An aspartate stands out among the greasy side chains on a helical face of KhpA, an RNA-binding protein from Bacillota. This face is the site for a 116-residue nanobody. Structures and changes in binding alike come from a computational model that judges predicted interfaces, and none is measured.

Target: MEKLLIAMVEDLVDDKSAIRVTVDEPKEDGTVVYHLHVAPDDMGRVIGKQGRIAKAIRTIMRAGAVRYNQKVMVEID

Starting nanobody: EVQLVESGGGQVETGGSLRLSCQASGSTSNIIFMAWFRQRPGKEREFVATIVLSSGLTTYGSSVKGRFTISRDNAKSTVYLQMNSLKPEDTAVYYCYAITSSGESWGQGTQVTVSS

This is the structural model for those sequences.
Amino acid sequence: MEKLLIAMVEDLVDDKSAIRVTVDEPKEDGTVVYHLHVAPDDMGRVIGKQGRIAKAIRTIMRAGAVRYNQKVMVEID
Amino acid sequence: EVQLVESGGGQVETGGSLRLSCQASGSTSNIIFMAWFRQRPGKEREFVATIVLSSGLTTYGSSVKGRFTISRDNAKSTVYLQMNSLKPEDTAVYYCYAITSSGESWGQGTQVTVSS
């Protein structure tokens, strides 16, 4: 799942070297939080108009994680 | 901007196969990833499959795991959804979806009907 998130974001940003993904320990309900960090100037590109790009990324990550019995949240900061 | 046109929908018997195509036109070099979603009768639109065009990385929704395959032909700006072992529950309108550097695009949808 981490590799997929990076691949989706790499082509959205100007500064690929600033991309960082960290993964928290699972929460008590089994949810895994992926933290996506991008350069400040790239935040708008990842979020998209009205948050539509971020919503699509979250939907795809959530759906892909179900095959591994994992609940996923993506935080973009 | 990018326009998406789906094709290949139709009626097929249970256990059969269909191949959907989605051809992109316009600013296709800006496309980051493409996906298939579907809307079953009385249900919300749900994720089916995605492919990142630069890397070829894919993922699938759990309901289609092992039966559907997404693929790409970057030279034609086209993605395909090969649907095997079709079930009546796969009856839905299938939508092509693309994310570009400037936004998202949806196709108009193609109907797939699986009869027993």

Both chains are numbered sequentially, not by an antibody scheme. The aspartate is the target's D11, which hydrogen-bonds to the binder's S54. Nearby, the binder's F33 rests on the target's M8 and I60, and its E104 forms a salt bridge with the target's R52. Each trial swaps binder residues in the template, the best design so far.

Trial 1 makes L57D in CDR2, where the leucine lies against the target's K3 and L4. The swap is predicted to be harmful. No reliable pose emerges, perhaps because a carboxylate is costly to bury beside L4.

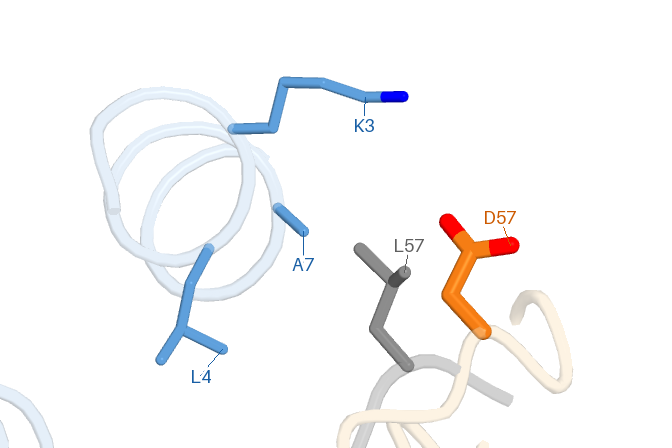
L57D beside the target's K3, L4 and A7, with the old side chain gray, the new one orange and target residues blue. Each close-up shows one of several predicted models, with close polar atoms joined by dashes; the text goes by what most predictions agree on, which may be fewer bonds.

Trial 2 makes S54Q, replacing the CDR2 serine that hydrogen-bonds to the target's D11. This is predicted to be harmless. Glutamine leans on D11 without the bond, so packing may compensate.

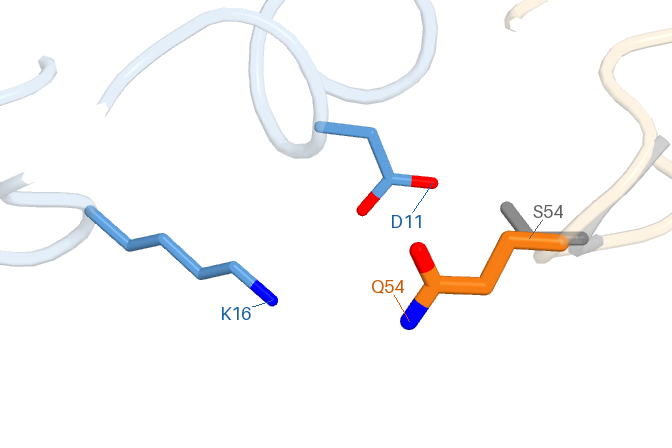
S54Q with the target's D11 and K16.

In trial 3, I99L alters a CDR3 residue resting on the target's I53 and A56. The model predicts a harmless change. Leucine, equally greasy, keeps both partners. Elsewhere the binder's I32 reaches the target's M8, while its E104 stops packing on R52.

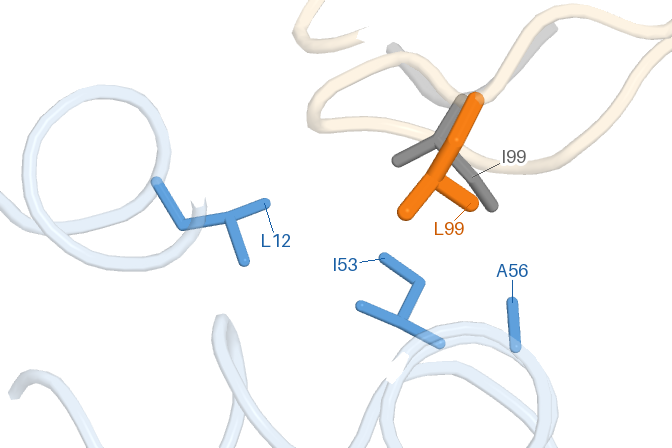
I99L with the target's L12, I53 and A56.

Trial 4 pairs S101R and G103D in CDR3, where the old residues only graze the target's L12 and I53, respectively. Together they are predicted to be helpful, and both enter the template. R101 hydrogen-bonds to the backbone of the target's D11 and forms a salt bridge with D14, despite the like charge of R45 nearby. D103 pairs with the target's R52. Matching charges at the rim of the greasy patch probably explains the gain, though this trial cannot divide the credit.

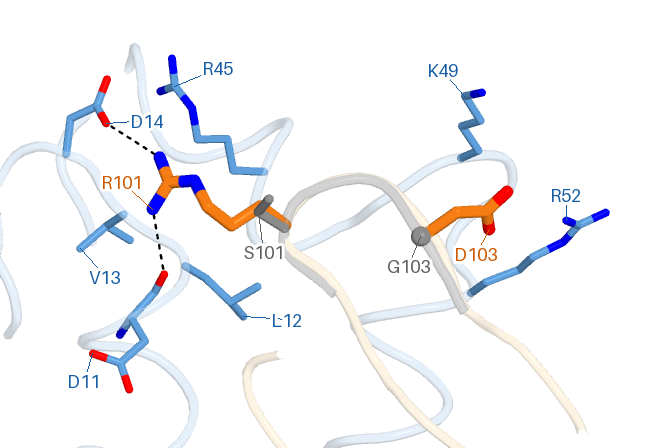
S101R and G103D with the target's D11, D14, R45 and R52.

Trial 5 combines V52M, at a CDR2 valine touching the target's A7, with R101Y, at the arginine holding D11 and D14. The pair is predicted to be very harmful, and the model cannot place the binder with confidence. Tyrosine offers D14 no charge, and methionine may crowd A7.

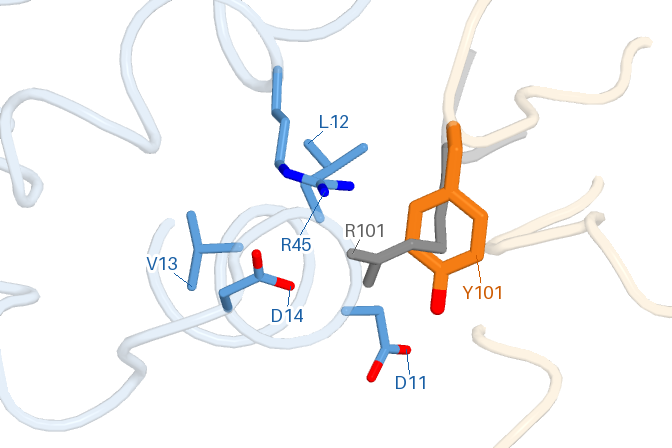
R101Y with the target's D11, D14 and R45.

Trial 6 makes S54D, Y97K, I99V and R101Y. S54 and R101 engage the target's D11, while Y97 and I99 in CDR3 cover A56. The predicted effect is severely harmful, with no dependable pose. An acid facing D11 and a lysine on a nonpolar surface are plausible causes, but no swap is isolated.

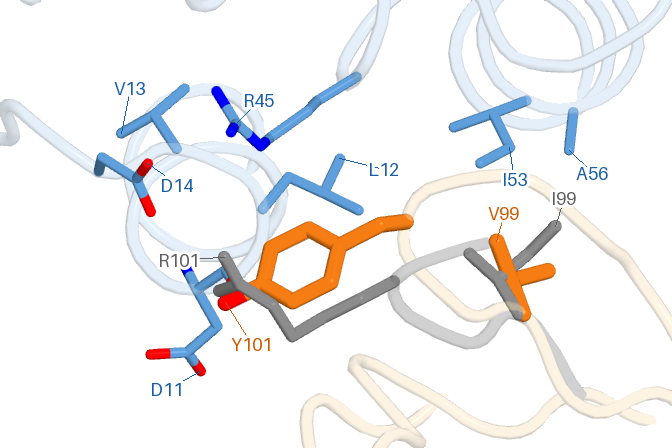
R101Y and I99V overlaid on the template's pose, with the target's D11, D14, I53 and A56.

Trial 7 makes N30S at a CDR1 position with no lasting target contact. It is predicted to be harmless. Serine also stays clear of the target, which likely explains the indifference.

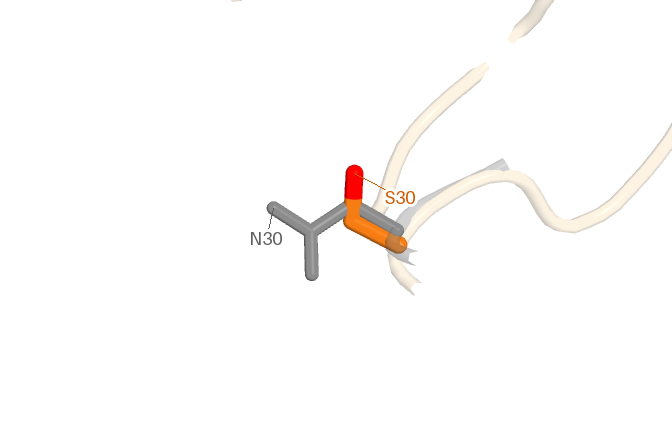
N30S, with no target residue close enough to draw.

Trial 8 brings S54T, S55R, T100Y and E104W. S54 bonds to the target's D11, S55 skims A7, T100 brushes L12 and I53, and E104 lies against R52. The set is predicted to be strongly harmful. The pose becomes uncertain, possibly because every replacement adds bulk to a close fit.

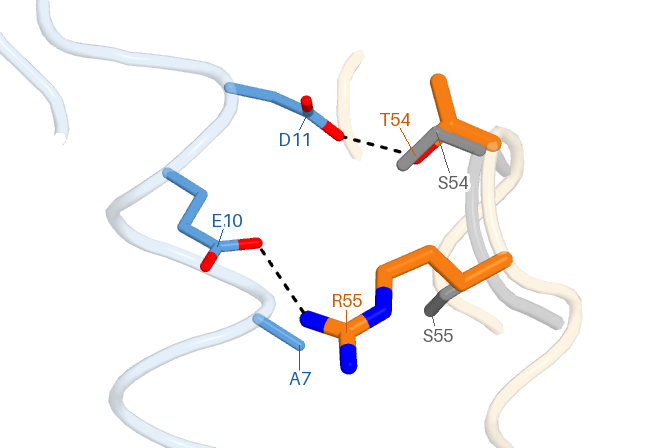
S55R and S54T with the target's A7, E10 and D11.

Trial 9 makes R101D alone, reversing the charge that meets the target's D11 backbone and D14. The prediction is that it is harmful. Aspartate loses both interactions and merely grazes L12 and I53. The acidic D11 and D14 seem to matter more to this position than the basic R45.

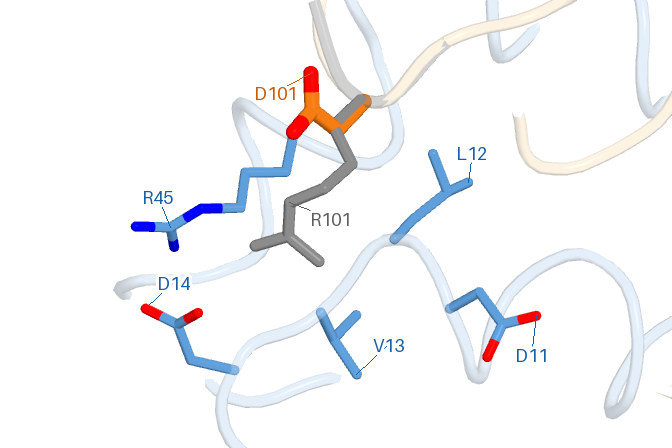
R101D with the target's D11, D14 and R45.

Trial 10 joins V52I and I99L, at residues touching the target's A7 and I53/A56, with R101S and D103G, at the partners of D14 and R52. This combination is predicted to be harmful. The binder's I52 shifts to the target's L4, L99 keeps its contacts and I32 gains M8, but both salt bridges vanish. Undoing trial 4 is the likeliest cause.

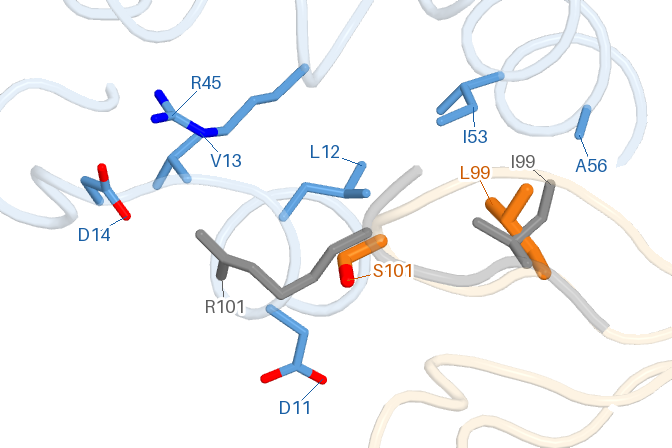
R101S and I99L with the target's D11, D14, I53 and A56.

Trial 11 makes I32K, S54R, I99F and R101F. I32 in CDR1 lies on the target's D11 and L12, S54 bonds to D11, I99 covers I53 and A56, and R101 reaches D14. These are predicted to be very harmful, and no convincing pose remains. Added bulk, a charge against L12 and the missing arginine at 101 could all contribute.

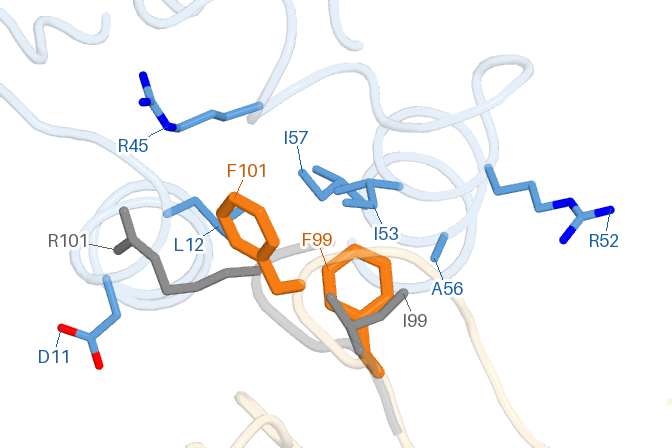
R101F and I99F with the target's D11, L12, I53 and A56.

In trial 12, S54G and D103E replace the partners of the target's D11 and R52. The result is predicted to be harmful. G54 hardly meets D11, and E103 brushes I53 without pairing with R52. Either loss may be responsible; keeping a charge does not guarantee keeping a salt bridge.

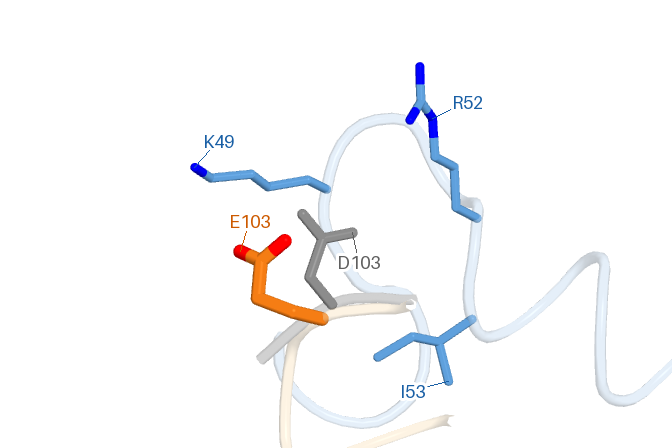
D103E with the target's K49, R52 and I53.

Trial 13 combines S54R, L57D, I99N and R101Y. S54 and R101 hold the target's D11, L57 here only skims K3, L4 and A7, and I99 rests on I53 and A56. The swaps are predicted to be markedly harmful, leaving no trustworthy pose. L57D was already unfavorable alone, and asparagine probably suits its greasy surroundings poorly.

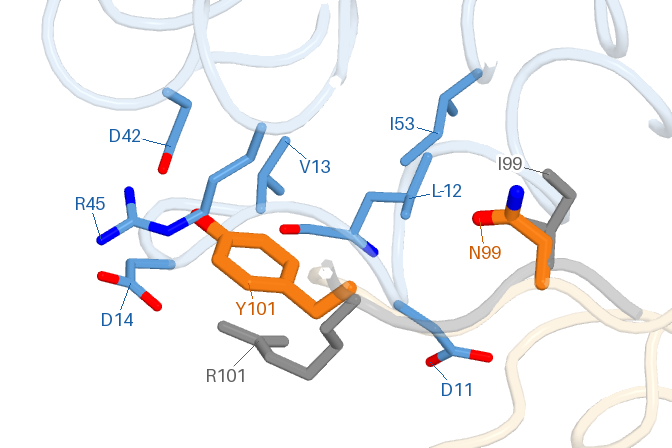
R101Y and I99N overlaid on the template's pose, with the target's D11, D14, R45 and I53.

Trial 14 makes T100S, where threonine grazes the target's L12 and I53, and R101K, at the partner of D11 and D14. The pair is predicted to be harmless, and the template stays. S100 behaves like threonine, while K101 only brushes D11 and L12. Positive charge near the target's acids may therefore matter more than a particular salt bridge.

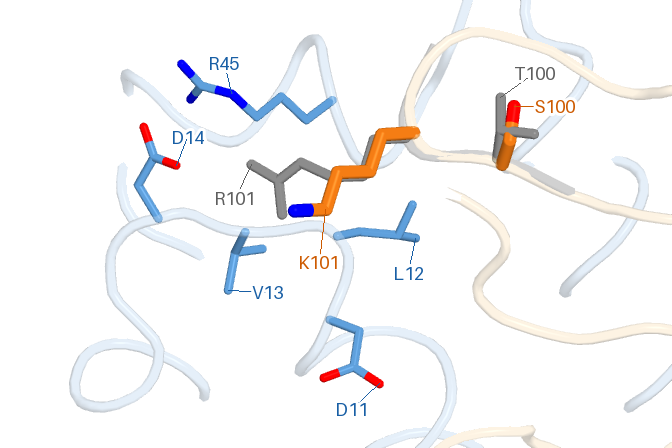
R101K and T100S with the target's D11, L12 and D14.

Trial 15 makes I32V, trimming the side chain that lies on the target's D11 and L12. The swap is predicted to be helpful and joins the template. Valine keeps the same partners, so the contacts do not explain the gain.

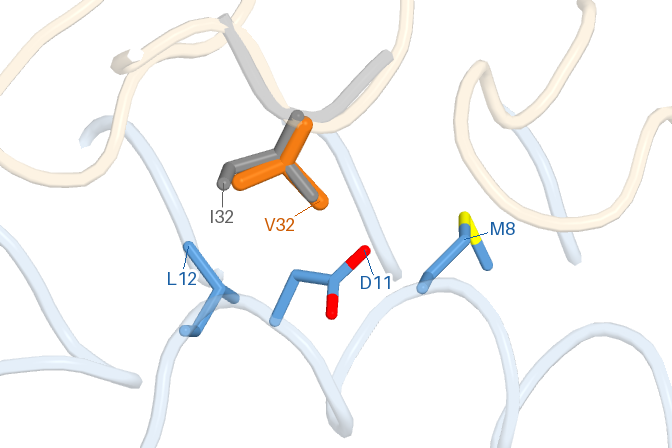
I32V with the target's M8, D11 and L12.

Trial 16 makes T50Q, L57V, I99V and D103G. T50 in CDR2 touches the target's I60, L57 touches K3 and L4, I99 covers I53 and A56, and D103 pairs with R52. The set is predicted to be helpful and is carried forward. Q50 stays on I60, V57 moves to A7, V99 lies on L12 and I53, and G103 gives up the salt bridge. The binder's F47 replaces its F37 against the target's T59, and the binder's own T59 moves from L4 to I60 and A63. Smaller side chains may let the surfaces settle together, though no single swap can be credited.

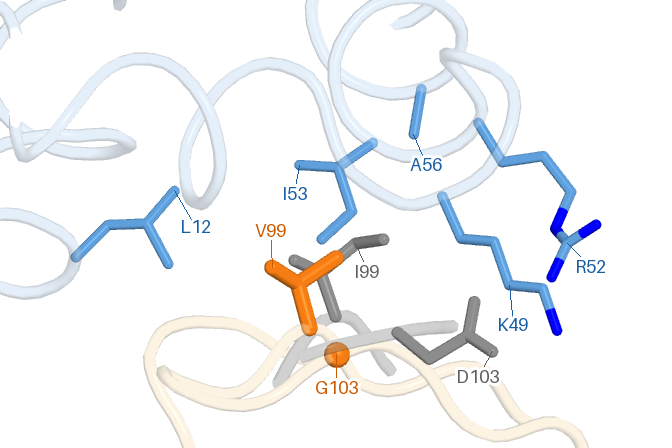
I99V and D103G with the target's L12, R52, I53 and A56.

This design is the best overall, with a confidently modelled interface and predicted binding far better than at the start. It carries I32V, T50Q, L57V, I99V and S101R.

Final nanobody: EVQLVESGGGQVETGGSLRLSCQASGSTSNIVFMAWFRQRPGKEREFVAQIVLSSGVTTYGSSVKGRFTISRDNAKSTVYLQMNSLKPEDTAVYYCYAVTRSGESWGQGTQVTVSS

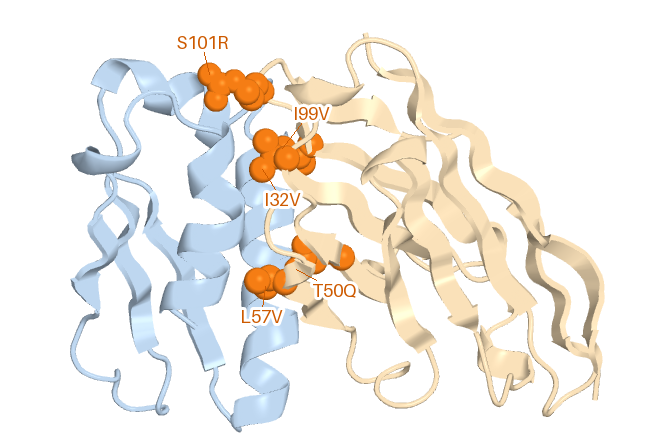
The final complex, with the target pale blue, the binder pale orange and side chains that differ from the start as orange spheres.

The predictions favor a nonpolar core with suitable charges at its rim. The binder's F33, F47 and Y97 lay aromatic rings over the target's M8, I60, A63 and A56, although their individual worth is untested. Compact aliphatic side chains at binder positions 32, 52, 57 and 99 suit the target's A7, D11, L12 and I53.

At the rim, the model favors arginine or lysine at binder position 101, near the target's D11 and D14, and a neutral polar serine or glutamine at 54. The binder's E104 pairs with the target's R52, and a second acid at 103 is dispensable in the final setting. Acids at 57 and 101 are best avoided. So, less certainly, are aromatics at 101 and bulky or charged additions to the core, which appear only in combinations predicted to be harmful.